The starting design is a nanobody modelled against thiamine-phosphate kinase from Akkermansia muciniphila.

Target sequence: MALTGEVEEGKAVLRSTARAGDLIAVTGTLGGSFPTGHHLSFMPRVREGGILAASGVATSMMDLSDGLGTDLPRLAAASGLGFRIHEELLPVRPGFTAAQAVGDGEDYELLVTFRPGDRERAARLAAEHFPETPLTVIGEMTAETASALPPGYRHFS

Starting nanobody: QVQLVEYGGGSVQAGGYLRLSCVASGSISSIFMMGWYRQAPGKERELVASIPRSGYTTYADSVKGRFTISRDNAKNTVYLQMNSLKPEDTAVYYCAADGPNLFARSYWGQGTQVTVSS

Here is the predicted structure of the unmutated complex.
Amino acid sequence: MALTGEVEEGKAVLRSTARAGDLIAVTGTLGGSFPTGHHLSFMPRVREGGILAASGVATSMMDLSDGLGTDLPRLAAASGLGFRIHEELLPVRPGFTAAQAVGDGEDYELLVTFRPGDRERAARLAAEHFPETPLTVIGEMTAETASALPPGYRHFS
Amino acid sequence: QVQLVEYGGGSVQAGGYLRLSCVASGSISSIFMMGWYRQAPGKERELVASIPRSGYTTYADSVKGRFTISRDNAKNTVYLQMNSLKPEDTAVYYCAADGPNLFARSYWGQGTQVTVSS
Repeated sequence: MALTGEVEEGKAVLRSTARAGDLIAVTGTLGGSFPTGHHLSFMPRVREGGILAASGVATSMMDLSDGLGTDLPRLAAASGLGFRIHEELLPVRPGFTAAQAVGDGEDYELLVTFRPGDRERAARLAAEHFPETPLTVIGEMTAETASALPPGYRHFS
Repeated sequence: QVQLVEYGGGSVQAGGYLRLSCVASGSISSIFMMGWYRQAPGKERELVASIPRSGYTTYADSVKGRFTISRDNAKNTVYLQMNSLKPEDTAVYYCAADGPNLFARSYWGQGTQVTVSS
């Protein structure tokens, strides 16, 4: 567990603290972690998460370990919210598909939410502290609990 | 490149209304989010309302119930209907457009002045 729960270092960012209207963003790229060996060689996004949490920009955060299609619904449920994801915005690893980006798992990228009004502040922090780690908006949290993952991308065990 | 042009600013008495519009042109396929920001003298620019491509609107607490943002994708235009205006709504209002990549720059209009007299 990377950056969820109550951390003793000051500011804690929970899975349950997203707000309706928040932008949903992910670090890096998604999909294809197992075929490329990414899951074996990747370092967790601990530094990126720490910066986003300490700044107060992140309203909620978690690692993508089971895949976006599994982890995002968990974060949304924990916050009492729904979400809408825009398939065309997904940062899909080159050579892979949006379905793989949603369903493959073992990405170990961060899933983070933040207020739309904090977009510029989030961008400034990312550029200052981790300019090599892309941060891409892929959708928004909604007050309605109906979620809008692309059909057929649901990933349940 | 994306260009944004705001229309509809002006002066009005408290309790009045105004409707702002923002017309987008250029490479608009890259735009995910549009919104209205405002900046009063001596204050930081703040988000007033935002509307992503999906249409899920978000508002600053200070304007909820009084302002409505809407989007006409066929005309590439975003509107801000401002009702029950208060003197504290006095500011320059800016239209903004964003793509999904946080490292890419945002696009901004020139701004339009809204002045609300008591």

Residues are numbered sequentially along each chain, not by an antibody scheme. All structures and binding outcomes here are computed, and none is measured.

The nanobody's CDR3 loop lies against the target helix carrying Arg119 and Glu120, and forms backbone hydrogen bonds with the target's strand residues Leu135 and Val137. CDR1 rests on the target's His86, Leu89 and Val137, while CDR2 reaches its Glu88 and Glu140. The framework meets the target's Pro116, Gly117 and Glu120.

Round 1. The binder's Ser106, in CDR3, has no steady contact with the target. Would S106T be predicted to bind better or worse than the starting design?

Result: Neither; the prediction is about the same, and serine stays. Threonine only grazes the target's Glu120, so its extra methyl group seems to add little.

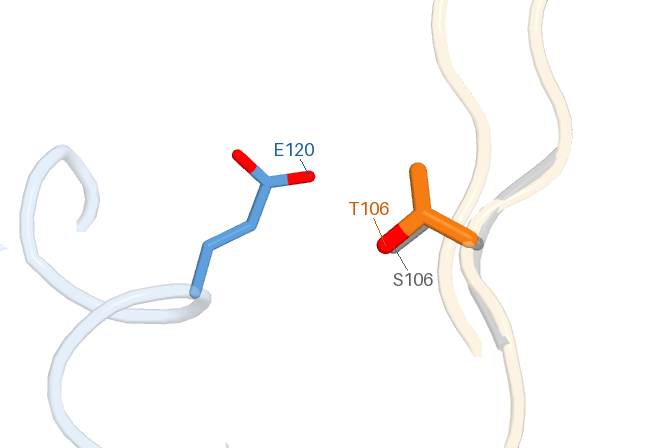
S106T near the target's Glu120, with the old side chain gray, the new one orange and target residues blue. The close-ups each come from a single predicted structure, whose polar contacts are dashed; some don't hold up in repeat predictions, and the text doesn't count them.

Round 2. The binder's Asp98, in CDR3, lies against the target's Arg119 and forms a salt bridge with it. Does D98S tend to improve or spoil predicted binding?

Result: It improves it, and D98S is kept. Serine hydrogen-bonds to Arg119 and still rests against it. The binder's Ser106 gains a hydrogen bond to the target's Glu120, while framework Arg45 loses its salt bridge to that residue. With acidic Glu120 next to Arg119, a neutral side chain may fit more comfortably than a negative one.

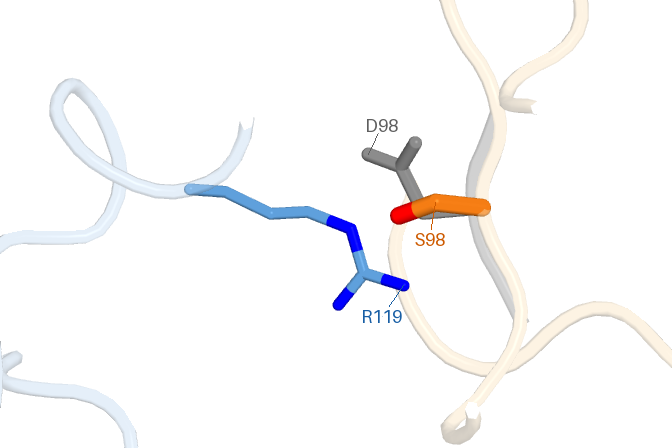
D98S beside the target's Arg119.

Round 3. The binder's Met33, in CDR1, rests on the target's Leu23. What is M33F likely to do to modelled binding?

Result: Likely diminish it, so methionine stays. Phenylalanine meets the target's Val137 instead, and the binder's Phe32 loses contact with that residue. The binder's Arg53 also loses its salt bridge to Glu88, and its Leu102 comes off Arg119. A rigid ring probably disturbs neighbours that a flexible methionine can fit around.

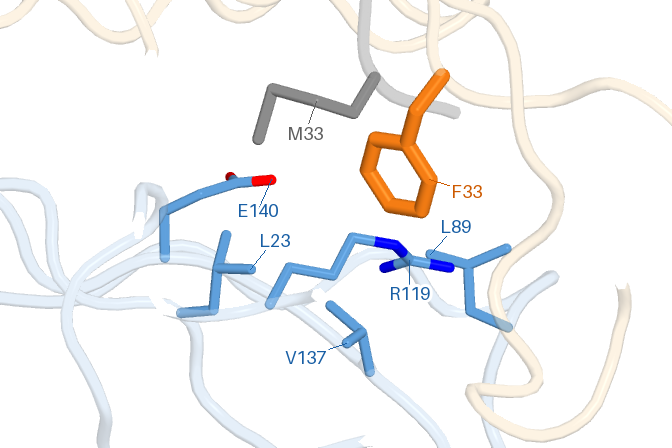
M33F among the target's Leu23, Leu89, Arg119, Val137 and Glu140.

Round 4. The binder's Phe103, in CDR3, sits against the target's Ala126, Ala127, Pro131, Thr133 and Pro134, where a helix gives way to a loop. True or false: F103Q strengthens predicted binding.

Result: False; the prediction is essentially unchanged, and the change is dropped. Glutamine keeps Ala126 and Pro131 and hydrogen-bonds to the backbone of the target's Phe130 and Thr133. The new bonds may just offset the packing lost with the ring.

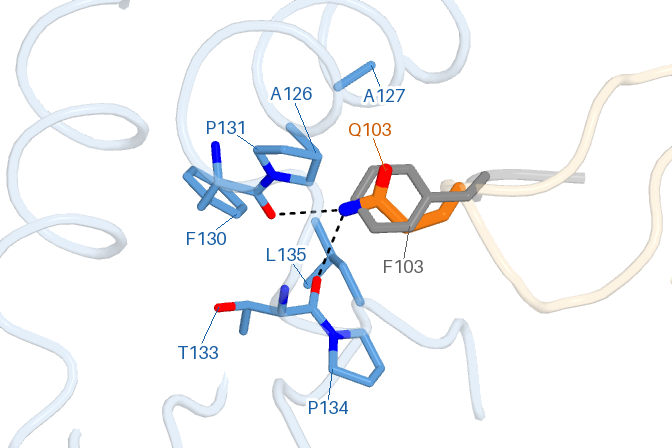
F103Q beside the target's Ala126, Phe130, Pro131, Thr133 and Pro134.

Round 5. The binder's Phe103 still lies on that helix end and loop. Would F103H hurt the modelled grip on the target?

Result: No, it is predicted to improve it greatly, and F103H joins D98S. Histidine makes the same backbone hydrogen bonds as glutamine, and touches the target's Pro134 as well as Ala126 and Pro131. The likely advantage is that it combines a flat ring for packing with polar atoms for the loop's backbone.

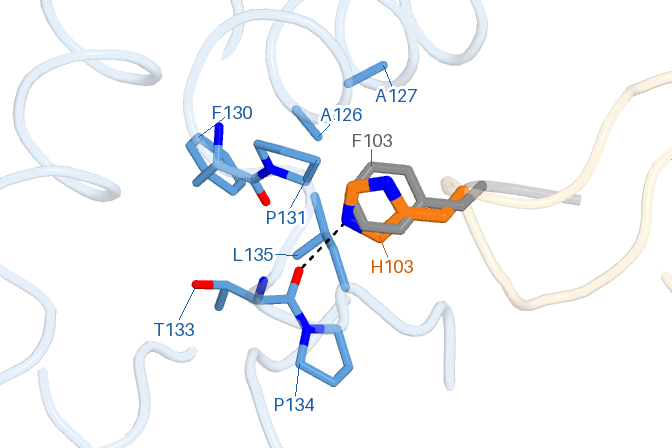
F103H beside the target's Ala126, Phe130, Pro131, Thr133 and Pro134.

Round 6. The binder's Ile28, in CDR1, makes no lasting contact with the target. Would I28T be expected to bind better or worse than the best design so far?

Result: About the same in the model, so isoleucine stays. Threonine makes no steady contact either, which probably explains why polarity matters little here.

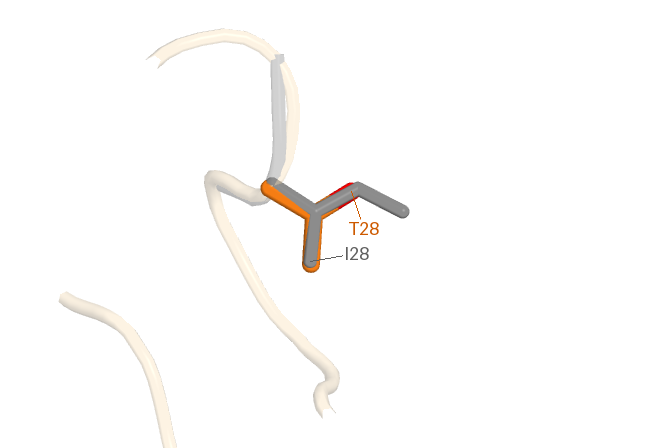
I28T, with no target residue close enough to be drawn.

Round 7. The binder's Ser98 touches and hydrogen-bonds to the target's Arg119. Does S98D, with His103 now in place, tend to improve or spoil predicted binding?

Result: It spoils it, and serine is retained. The salt bridges from the binder's Asp98 to Arg119 and from its Arg45 to Glu120 return, while its Ser106 loses the hydrogen bond to Glu120. This mirrors round 2, suggesting that these charge pairs do not repay the cost of removing charged groups from water.

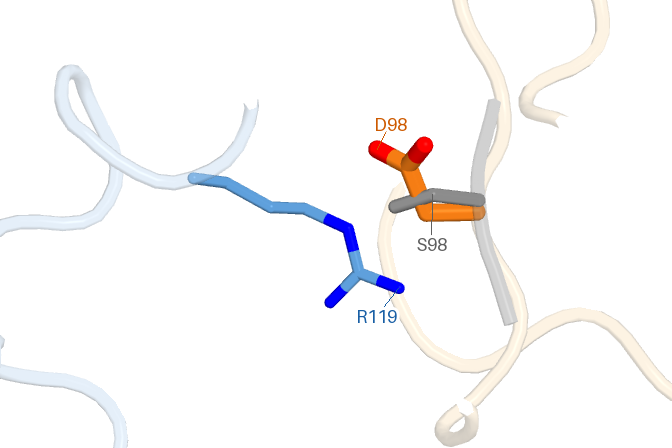
S98D beside the target's Arg119.

Round 8. The binder's Pro52, in CDR2, now only brushes the target's Glu140. What is P52V likely to do to modelled binding?

Result: Likely enhance it, and P52V is carried forward with D98S and F103H. Valine settles against Glu140. In CDR1, the binder's Phe32 gains contact with the target's Gly139, and its Met33 with Pro116 and Arg119. The branched side chain may fill the space better and help both loops seat.

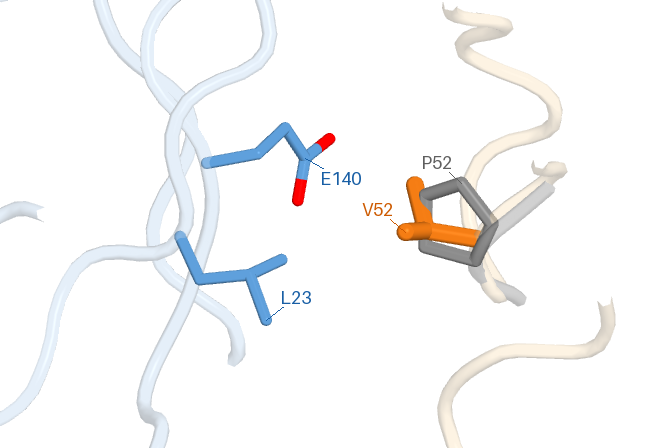
P52V near the target's Leu23 and Glu140.

Round 9. The binder's Arg53, in CDR2, forms a salt bridge with the target's Glu88. True or false: R53H strengthens predicted binding.

Result: False; the prediction hardly moves, and arginine stays. The shorter histidine scarcely reaches Glu88, so the salt bridge appears to contribute little.

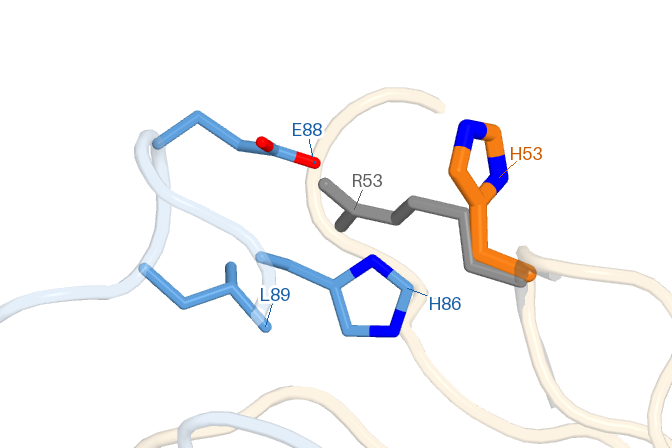
R53H near the target's His86, Glu88 and Leu89.

Round 10. The binder's Tyr56, in CDR2, covers the target's Gly21, Glu140 and Thr142 and hydrogen-bonds to the backbone of Ala143. Would Y56K hurt the modelled grip?

Result: Yes, it is predicted to weaken binding, and it is set aside. Lysine touches only Glu140, without forming a salt bridge. The binder's Met33 loses contact with Pro116, and its Thr58 with Gly21. Lysine may suffer from bringing a charge that finds no partner, with no hydrogen bond to replace tyrosine's.

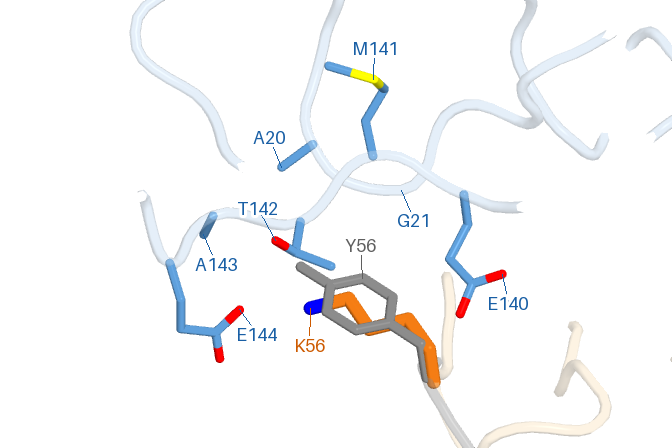
Y56K near the target's Gly21, Glu140, Thr142 and Ala143.

Round 11. The binder's Ser106 now hydrogen-bonds to the target's Arg119 and Glu120. Would S106R be predicted to bind better or worse than the best design so far?

Result: Far worse in the model, so serine remains. Arginine forms a salt bridge with Glu120 but also brings its positive charge close to Arg119. Repulsion and added bulk probably outweigh the attraction.

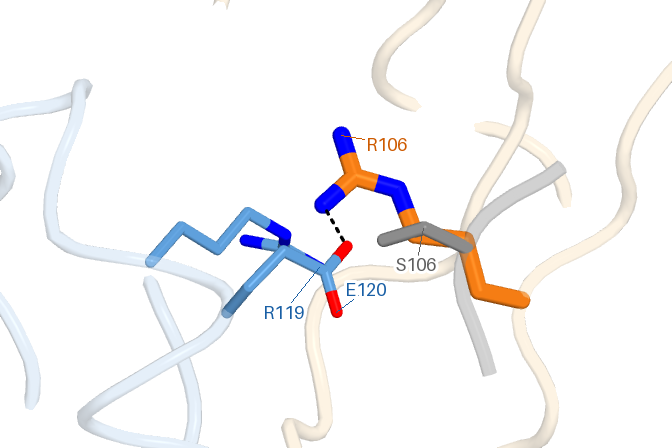
S106R beside the target's Arg119 and Glu120.

Round 12. In the best design so far, the binder's Ser98 simply rests against the target's Arg119. Does S98Q tend to improve or spoil predicted binding?

Result: It seems to do neither, and is not adopted. Glutamine keeps the Arg119 contact and adds a hydrogen bond to Glu120. Since both neutral residues fare alike, aspartate's drawback is probably its charge rather than its size.

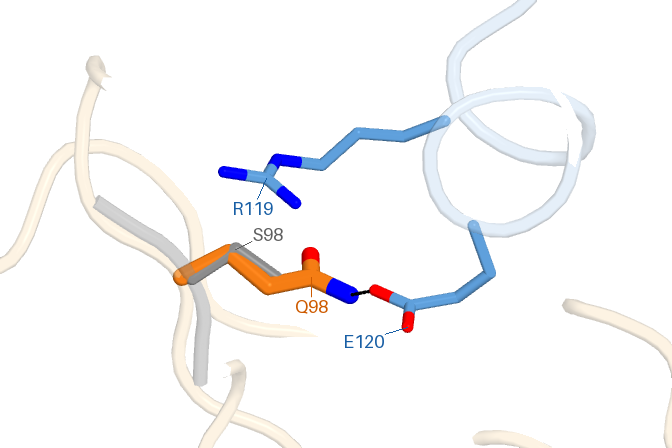
S98Q beside the target's Arg119 and Glu120.

Round 13. The binder's Ser50, in CDR2, lightly touches the target's Pro116. What is S50W likely to do to modelled binding?

Result: Likely diminish it sharply, so serine stays. Tryptophan does lie against Pro116, but the CDR1 contacts gained in round 8 all disappear. The large ring probably wedges this part of the interface apart.

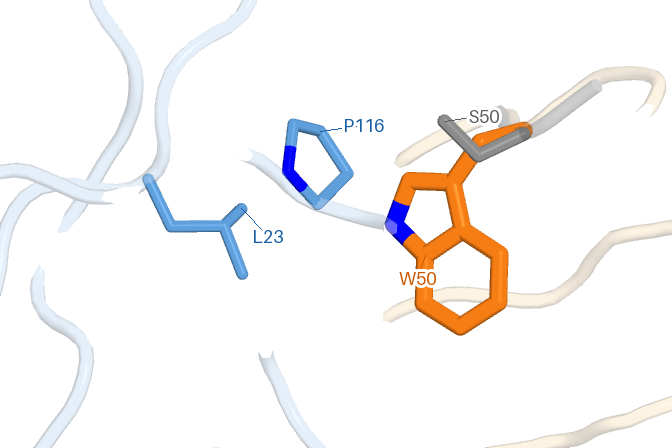
S50W near the target's Leu23 and Pro116.

Round 14. The binder's Tyr56 still spans the target's Gly21, Glu140, Thr142 and Ala143. True or false: Y56S strengthens predicted binding.

Result: False; the prediction is essentially level, and tyrosine stays. Serine gives up those contacts but hydrogen-bonds to the target's Arg84, which may compensate. The ring therefore looks dispensable, and its loss alone cannot explain the outcome with lysine.

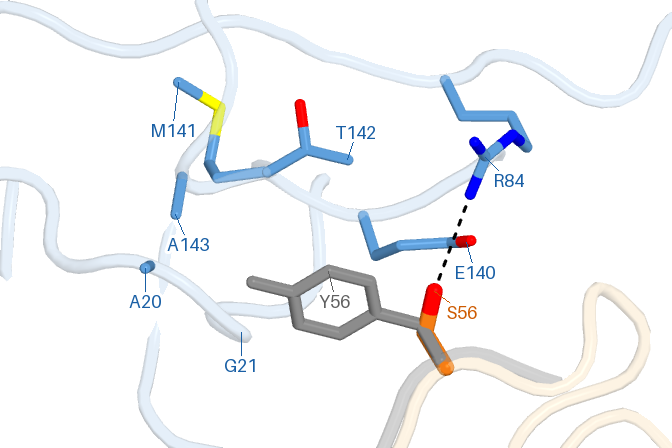
Y56S near the target's Gly21, Arg84, Glu140 and Thr142.

Round 15. The binder's Leu102, in CDR3, nestles among the target's Phe114, Arg119, Ala122, Ala123 and Leu135, and shares a backbone hydrogen bond with Leu135. Would L102D hurt the modelled grip?

Result: Yes, the predicted weakening is large, and leucine is kept. Aspartate only skims Arg119 and Ala123, and the backbone bond is gone. The binder's His103 also loses its contact with Ala126 and its bond to Thr133. This mostly hydrophobic pocket probably cannot accommodate a charge, so the surrounding loop shifts.

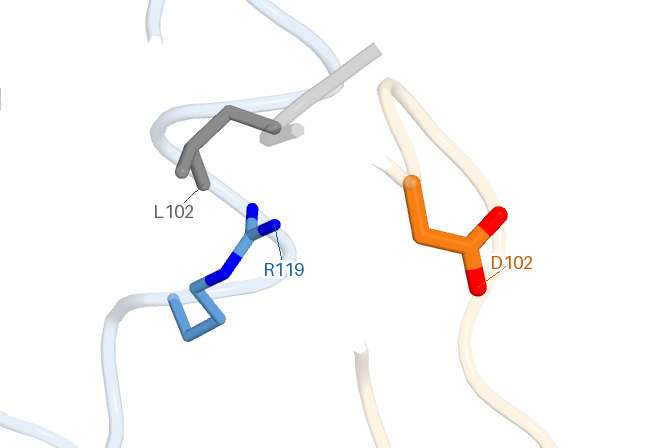
L102D near the target's Arg119, with the old binder laid onto the new pose.

Round 16. The binder's Ser50 still just reaches the target's Pro116. Would S50A be expected to bind better or worse than the best design so far?

Result: Neither; the model puts them about level, and serine stays. Alanine touches Pro116 just as lightly, suggesting that small size matters more here than the hydroxyl group.

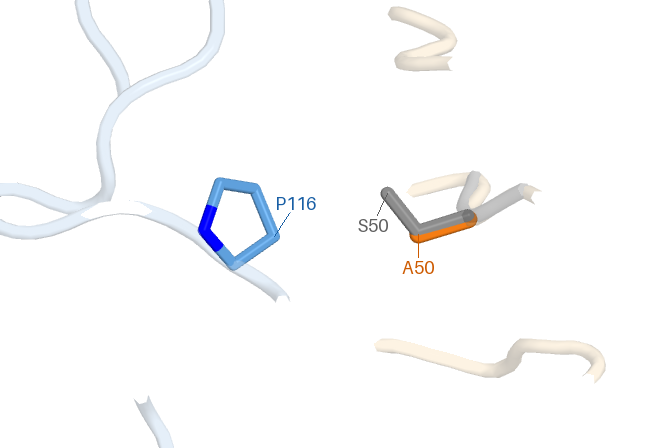
S50A beside the target's Pro116.

The best design overall carries P52V/D98S/F103H. It is predicted to bind far better than the start, and its interface is modelled with confidence.

Final nanobody: QVQLVEYGGGSVQAGGYLRLSCVASGSISSIFMMGWYRQAPGKERELVASIVRSGYTTYADSVKGRFTISRDNAKNTVYLQMNSLKPEDTAVYYCAASGPNLHARSYWGQGTQVTVSS

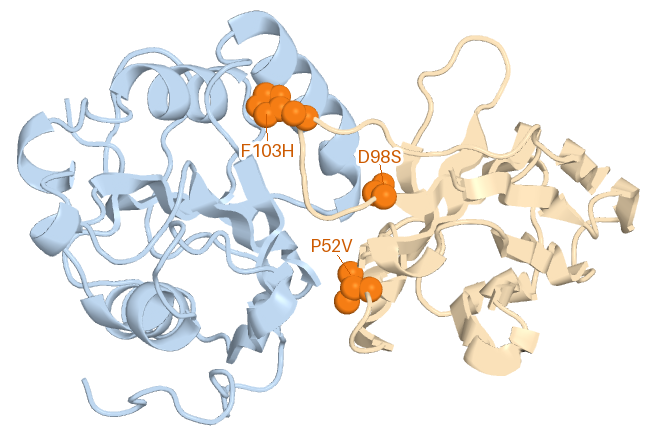
The final complex, with the target pale blue, the binder pale orange and the side chains that differ from the start as orange spheres.

The predictions favor a binder anchored by CDR3. Leucine at binder position 102 fills the hydrophobic pocket by the target's Phe114 and Leu135. Histidine at 103 both packs against the neighbouring loop and hydrogen-bonds to its backbone. Facing the target's Arg119 and Glu120, neutral polar side chains do best: serine or glutamine at binder position 98, and serine or threonine at 106.

In the binder's other loops, the predictions favor flexible methionine at 33, a small residue at 50, valine at 52 against the target's Glu140, and tyrosine or serine at 56. Positions 28 and 53 tolerate the changes tried. They disfavor bulky rings at 33 and 50, aspartate at 98 and 102, lysine at 56 and arginine at 106. On this target, a new salt bridge alone is a poor guide to better predicted binding.